# Nanobody variants against a bacterial FeS-binding protein

Target, a bacterial FeS-binding protein: MSNVRIHLTFPDIESRKPVIYEMGKTYNVITNIRRADMTEKTGWMDLEISGSDVDIDKAIDYLKNKKIMVSPIEGDVIE

Starting nanobody, numbered sequentially: QVQLVESGGGLVQAGGSLRLSCAASRSDILFLRMGWYRQAPGKQRELVADIRITGSANYADSVKGRFTIARDNAKNTAYLQMNSLKPEDTAVYYCNAEESSNPANQLWGQGTQVTVSS

Backbone model:
Amino acid sequence: MSNVRIHLTFPDIESRKPVIYEMGKTYNVITNIRRADMTEKTGWMDLEISGSDVDIDKAIDYLKNKKIMVSPIEGDVIE
Amino acid sequence: QVQLVESGGGLVQAGGSLRLSCAASRSDILFLRMGWYRQAPGKQRELVADIRITGSANYADSVKGRFTIARDNAKNTAYLQMNSLKPEDTAVYYCNAEESSNPANQLWGQGTQVTVSS
């Protein structure tokens, strides 16, 4: 069981919440929304994803394919 | 366009240590995997070590116990600590990063020479 924290930036208001639900249903991962700020025009969230390395890779690819920007959270160090 | 900037190579005596760094030119891209390959003259390029976005690392058998890979996701930088260096480790070391599972989205650094004298 691996874990990663990522920053998501959403391109439009209509792609939001169902994406995280659909990702969690499609790929065997557990998600935890750490922080979020969602307006009618734009939004962002800090998301924690837990699962196998392969399932996490697939989940992140899914987000990128939905045109969601996936970026690092400042200060995270992984060893 | 994103570039990988490598540093830390050089000349070192056998038994010595070096630390390689590989930083992305953009901080807004998160790589699924970062790592190093190496190529000695007359040999094929071989994987040395890589590290997934989660911190899970993989090492070639020839470097296990001597090399340690780490990454700092916030800085989009990977580090390769090379201890107990041997003349057989002499090669050009190339940083590699994968933005997605699509093989077409791989990036390569320019390479840095590591020379281990006996």

All structures and changes in binding described here are computed predictions, not measurements.

## The CDR loops and the target's helix

The first variant is S100Y/P103R, in the binder's CDR3, where S100 grazes target D61 and P103 has no steady contact. The predicted effect relative to the starting design is positive, and this variant becomes the reference. Y100 packs on target D61 and K64, while R103 makes no lasting contact. The ring plausibly helps by covering more of the helix, though the edits are not tested separately.

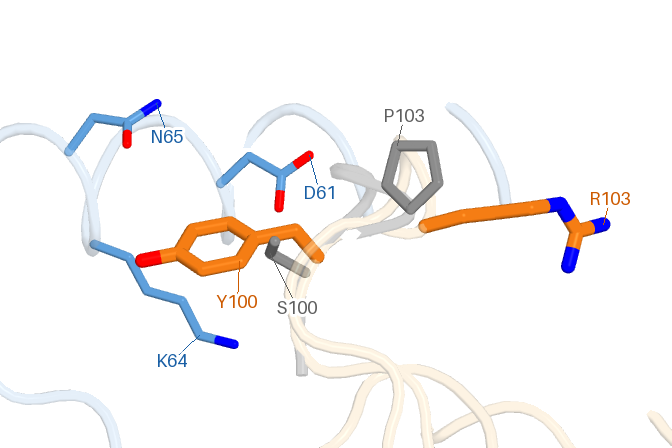
S100Y/P103R near target D61, K64 and N65, with old side chains gray, new ones orange and target residues blue. Only one of the repeated predictions is pictured each time, with dashes for its possible hydrogen bonds; the text counts only contacts that most of the models share.

D28Y/T54H replaces binder D28, which brushes target V70 and S71, and T54, which packs on target S2 and I56 and hydrogen-bonds to D53. The modelled interface deteriorates sharply, and no reliable pose emerges. A histidine may be too large for the threonine's niche, but the tyrosine could equally be responsible.

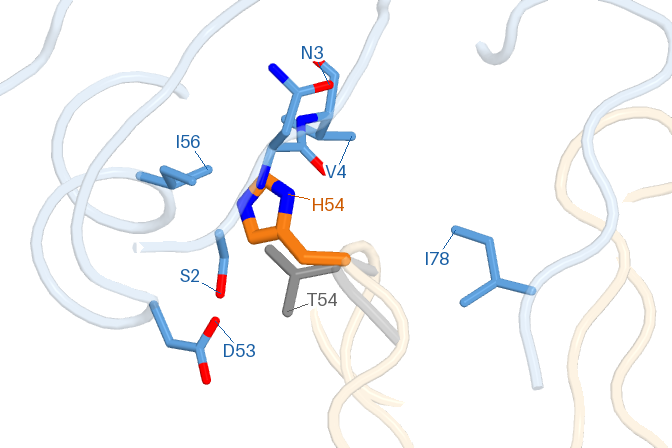
T54H, overlaid on the reference pose, near target S2, D53 and I56.

In L32F/I53L/E99R, binder L32 starts against target D57 and I60, binder I53 against target V4, and E99 with a backbone hydrogen bond to target K64. The combination is computed to be strongly unfavorable and cannot be docked with confidence. Crowding by the phenylalanine and repulsion between the arginine and K64 are both possible.

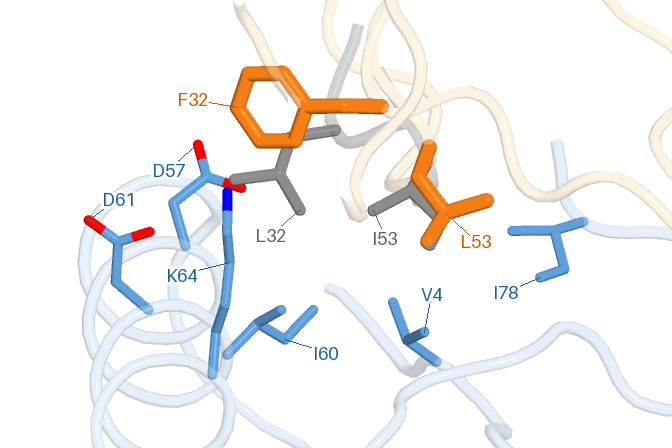
L32F and I53L near target V4, D57 and I60.

I53Y/G55I enlarges two CDR2 residues: I53, on target V4, and G55, which skims target I78 and E79. The predicted effect is negative. Y53 packs on target V4, I6 and P72 and hydrogen-bonds to the R5 backbone, and I55 packs on target I78. However, binder L30 and E99 lose their backbone hydrogen bonds to target K64, and L32 leaves target I60. The added bulk seems to shift the binder away from its hold on the helix.

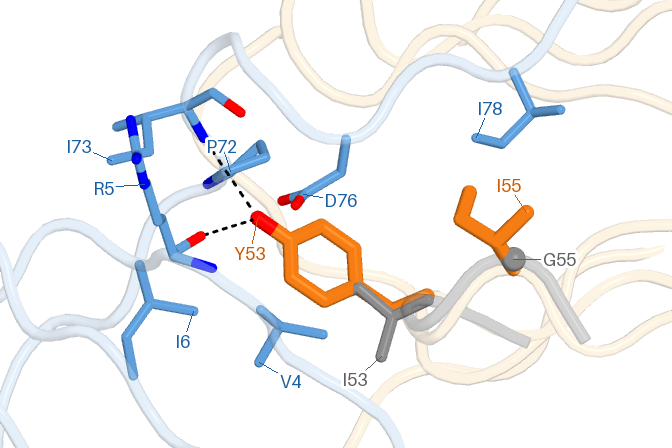
I53Y/G55I near target V4, R5, I6, P72 and I78.

L30I/T54L/E99D alters binder L30, which lies against target I60 and V70 through P72, and T54, which bonds to target D53. L30 and E99 also make backbone hydrogen bonds to target K64. The modelled interface deteriorates severely, leaving no dependable pose. Leucine cannot replace threonine's hydroxyl, and isoleucine branches closer to the backbone than leucine, so even these modest edits could spoil the fit.

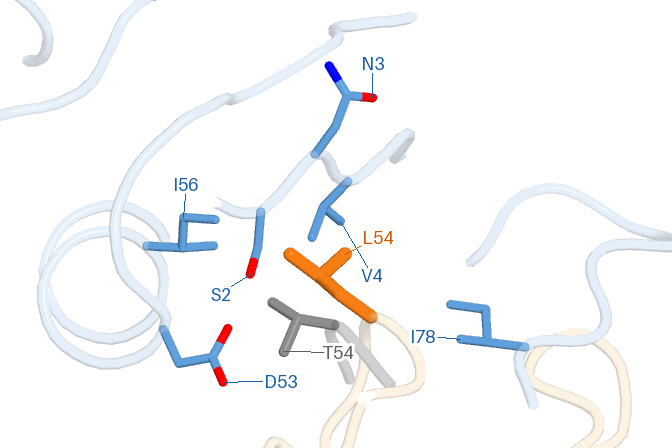
T54L near target S2, D53 and I56.

## The helix face from D57 to K64

L32N/Y100S swaps out the binder leucine on target D57 and I60 and the tyrosine on target D61 and K64. It is computed to be unfavorable. N32 hydrogen-bonds to target D61 and K64, while S100 only grazes D61. The new polar bonds apparently do not repay the lost packing.

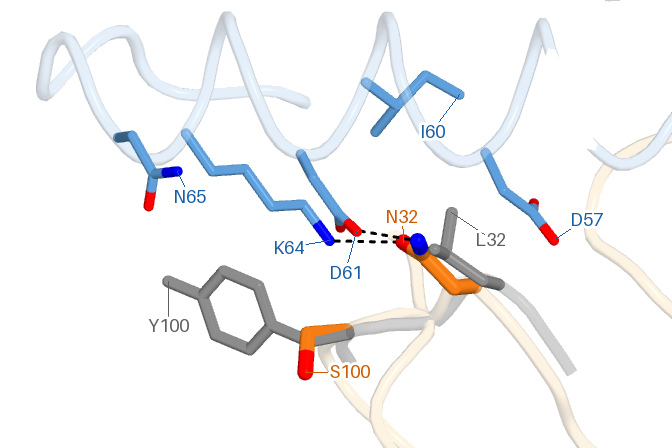
L32N/Y100S near target D57, I60, D61 and K64.

L32I/I51R/R52N changes that same leucine, along with binder I51, which packs on target E79, and R52, which forms salt bridges with target D53 and D57. The predicted effect is strongly negative, with no trustworthy pose. Asparagine may be too short to engage the aspartates, although either accompanying edit could also disturb the interface.

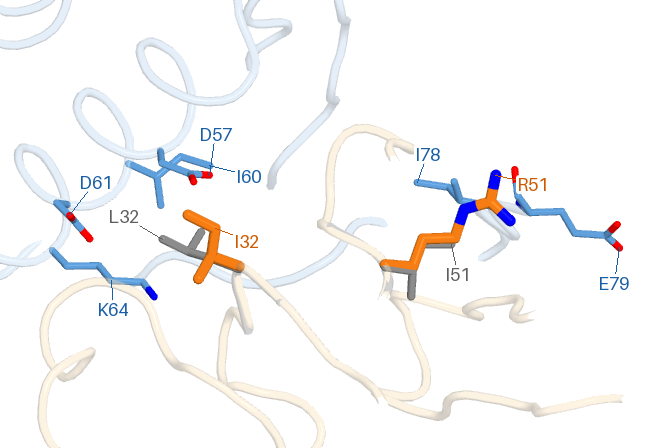
L32I and I51R, overlaid on the reference pose, near target D57, I60 and E79.

With L32S/E99Q, the residues replaced are binder L32, on target D57 and I60, and E99, backbone-bonded to target K64. The modelled interface deteriorates. S32 hardly reaches target D57, Q99 has no steady contact, and binder L30 and S101 lose hydrogen bonds to target K64 and D61, respectively. Y100 now touches target D57 and I60, perhaps occupying space the leucine has vacated, without making up the loss.

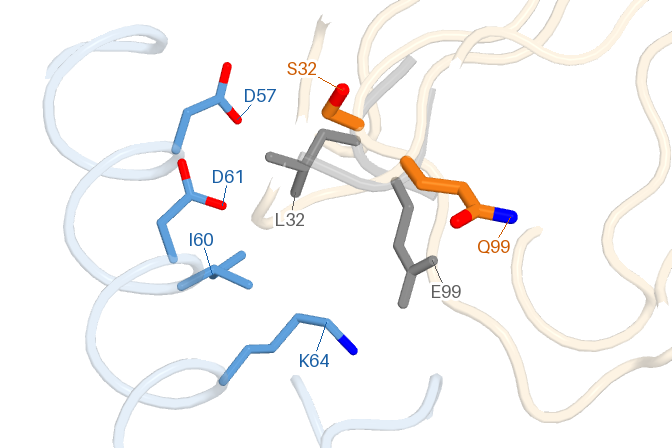
L32S/E99Q near target D57, I60, D61 and K64.

S27R/L32D puts charges in place of binder S27, in slight contact with target P72, and L32, on target D57 and I60. The pair is computed to be highly unfavorable, and its placement is uncertain. An aspartate here would probably sit near target D57 and D61, inviting repulsion while offering little to nonpolar I60.

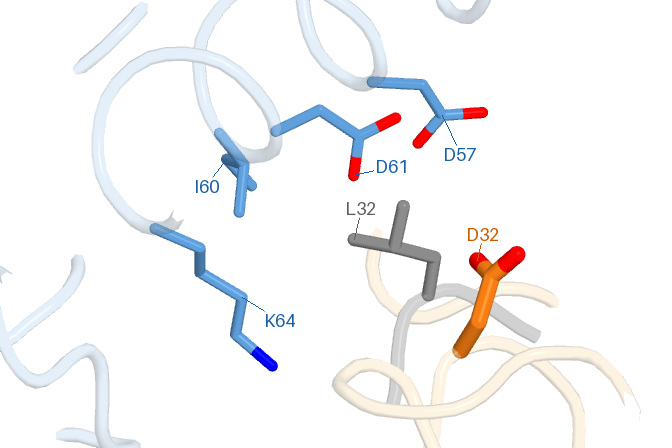
L32D near target D57, I60 and D61.

L32E/Y100W again changes the binder residues covering target D57 and I60, and D61 and K64. The predicted effect is large and negative, and no convincing pose results. Glutamate likely shares aspartate's difficulty, so this says little about tryptophan alone.

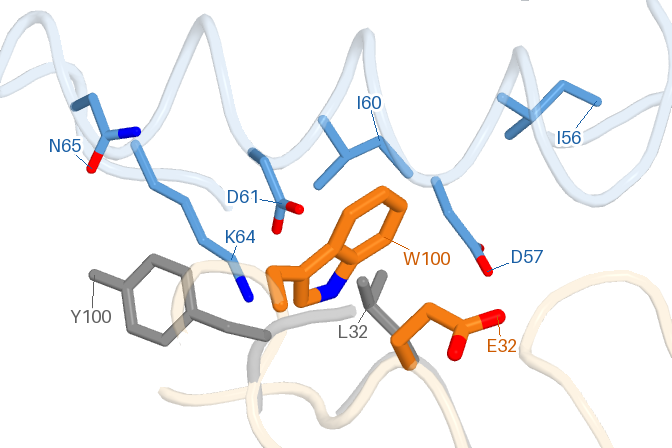
L32E/Y100W, overlaid on the reference pose, near target D57, I60, D61 and K64.

## The acidic patch and the neighboring strand

R52H/G55S exchanges the binder arginine salt-bridged to target D53 and D57, and the glycine that skims target I78 and E79. The modelled interface improves, making this the reference. H52 packs on both aspartates and hydrogen-bonds to D57, while S55 has no steady contact. Binder L30 also gains packing on target I6, and T54 on target D53. A compact polar ring may let the surfaces settle together better than a long arginine does.

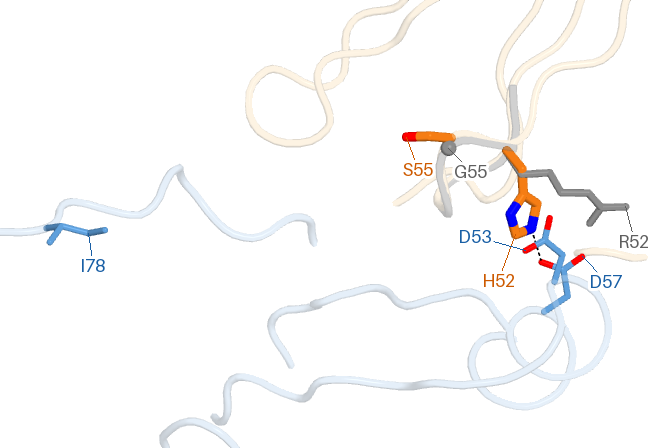
R52H/G55S near target D53, D57 and I78.

D28Q/S56F replaces binder D28, lightly touching target M69 through P72, and S56, hydrogen-bonded to target D53. It is computed to be markedly unfavorable and yields no credible pose. Phenylalanine cannot supply the serine's hydrogen bond, though the loss of D28 may matter as much.

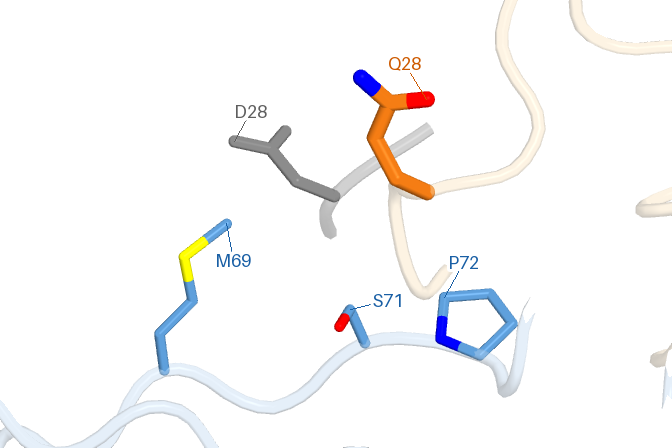
D28Q near target M69, S71 and P72.

L30A/I53V trims binder L30, which spans target I6, I60 and V70 through P72, and binder I53, on target V4. The modelled interface deteriorates greatly, with no reliable docking. Alanine is the likelier cause, since it would leave most of a broad nonpolar patch uncovered.

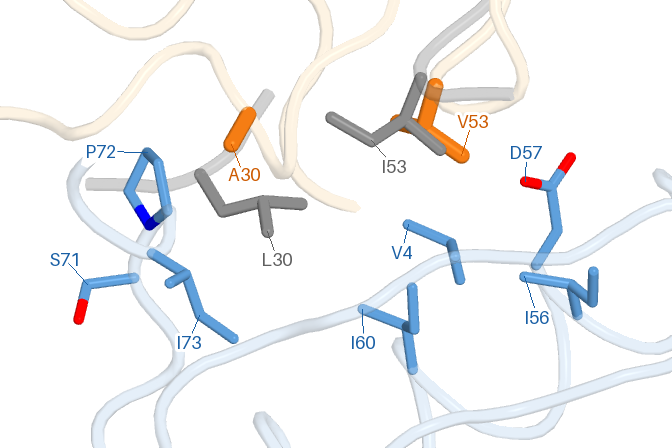
L30A/I53V, overlaid on the reference pose, near target V4, I60, S71 and P72.

E99Y/S101I acts on CDR3, where E99 makes a backbone hydrogen bond to target K64, and S101 packs on target D57 and bonds to D61 through both backbone and side chain. The predicted effect is strongly negative. The backbone bonds survive, Y99 packs on K64, and I101 packs on D57 and D61. Yet the hydroxyl bond is gone, and binder L30 loses target I6 and I60. Covering carboxylates with a nonpolar side chain is probably costly, as may be removing the negative charge near K64.

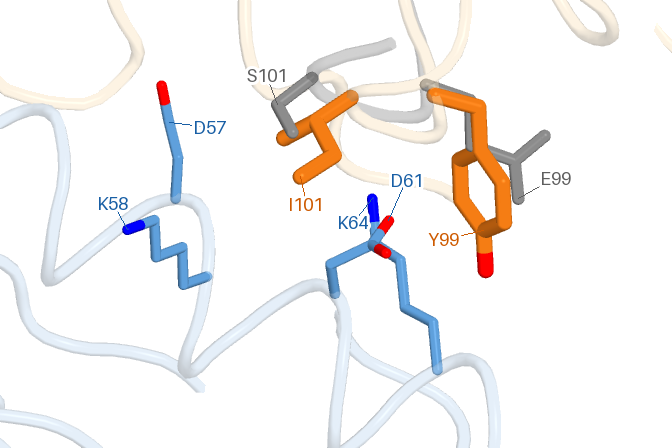
E99Y/S101I near target D57, D61 and K64.

D28Y/H52Y puts tyrosines in place of binder D28, at the edge of target M69 through P72, and H52, which packs on target D53 and D57 and bonds to the latter. This is computed to be very unfavorable, and the pose is unresolved. Tyrosine may overfill position 52, but D28Y is also shared with an earlier steep decline.

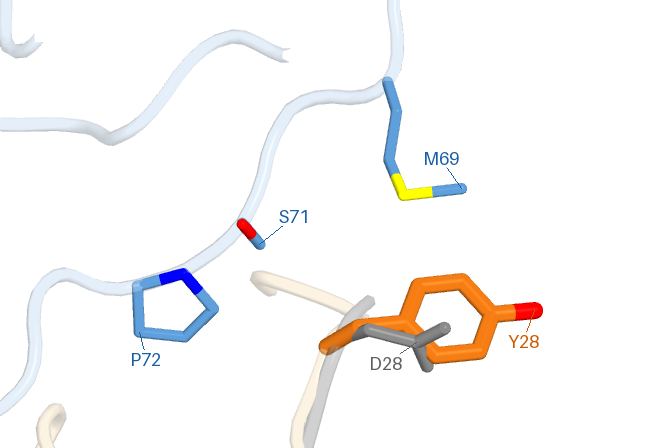
D28Y, overlaid on the reference pose, near target M69, S71 and P72.

I53V/S55G/S56H changes binder I53, on target V4, S55, without a steady contact, and S56, bonded to target D53. The predicted effect is positive, and the variant is carried forward as the reference. V53 still packs on V4, and G55 brushes target I78. H56 keeps the hydrogen bond to D53 and adds packing against it, a plausible source of the gain. Valine is evidently tolerated here, which strengthens the suspicion on L30A earlier.

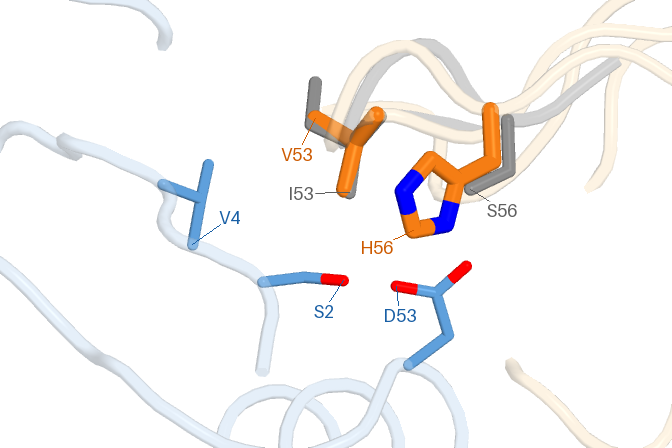
S56H and I53V near target S2, V4 and D53.

## Around the rim of the site

S27G/D28F edits two peripheral binder residues, S27 grazing target P72 and D28 grazing target M69 through P72. The modelled interface deteriorates substantially. G27 has no steady contact and F28 packs on M69, but binder L30 loses target I6, I60 and S71. Every variant replacing D28 fares much worse than its reference, so the aspartate may help shape the loop that presents L30, although it is never changed alone.

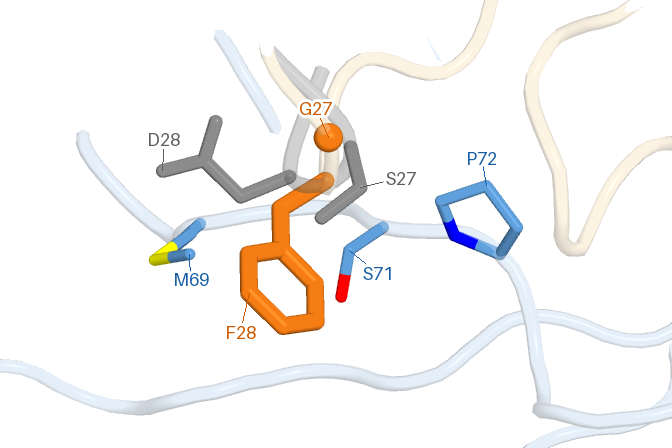
S27G/D28F near target M69, S71 and P72.

L32H/G55E replaces the binder leucine on target D57 and I60 and the glycine beside target I78. The pair is computed to be unfavorable. H32 only skims D57, E55 finds no steady partner, and binder L30 loses target I6. As with the other polar residues at 32, poorer coverage of I60 is a likely cost.

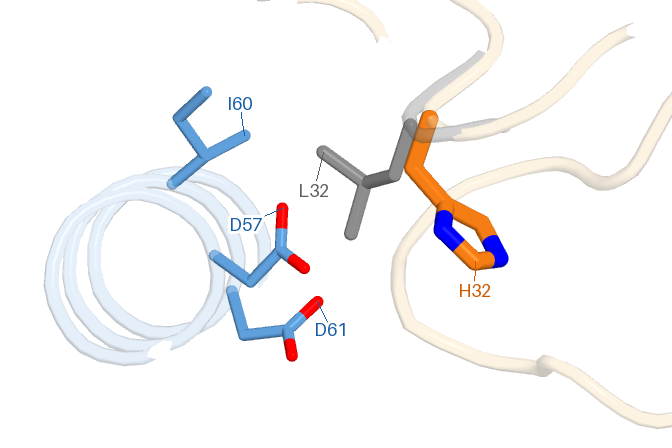
L32H near target D57, I60 and D61.

H56R/Y100H changes binder H56, which packs on and bonds to target D53, and Y100, which packs on target K64. The predicted effect is strongly negative. R56 packs on D53 and forms a salt bridge with it, and H100 still packs on K64. These contacts do not explain so large a decline.

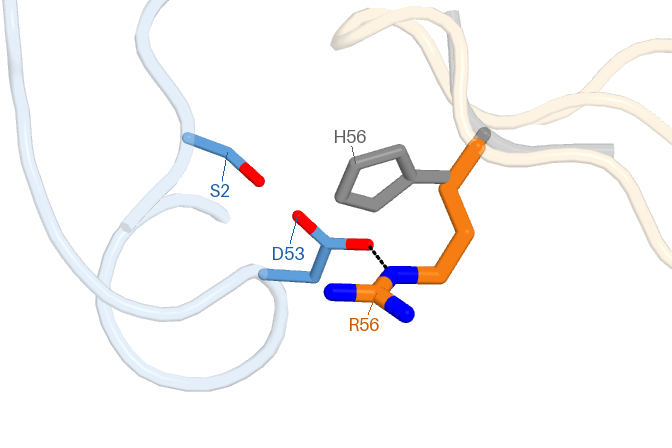
H56R near target S2 and D53.

## The assembled interface

The best design overall carries R52H/I53V/S56H/S100Y/P103R, with glycine restored at 55. Its modelled interface is much improved over the start and is predicted with moderate confidence.

Final sequence: QVQLVESGGGLVQAGGSLRLSCAASRSDILFLRMGWYRQAPGKQRELVADIHVTGHANYADSVKGRFTIARDNAKNTAYLQMNSLKPEDTAVYYCNAEEYSNRANQLWGQGTQVTVSS

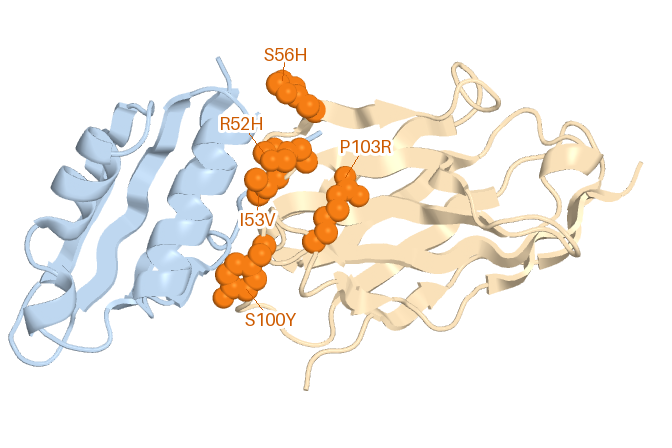
The final complex, with the target pale blue, the binder pale orange and side chains that differ from the start as orange spheres.

The predictions favor a nonpolar core of binder L30 on target I6, I60 and V70 through P72, L32 on target D57 and I60, and a compact aliphatic residue at 53 on target V4. Every variant replacing either leucine fares worse, though always with other edits present.

Around that core, the predictions favor compact hydrogen-bond donors facing the target's aspartates: binder H52 at D57, T54 and H56 at D53, and S101 at D61. The versions with arginine salt bridges are not preferred. Target K64 is held by backbone bonds with binder L30 and E99 and by packing from Y100, while framework N73 and A74 meet the target's tail from E74 to I78.

The models argue for retaining binder D28 and E99 and keeping position 55 small. They argue against polar or acidic residues at 32, nonpolar replacements for the donors, and added bulk that gains new contacts while loosening the hold of L30.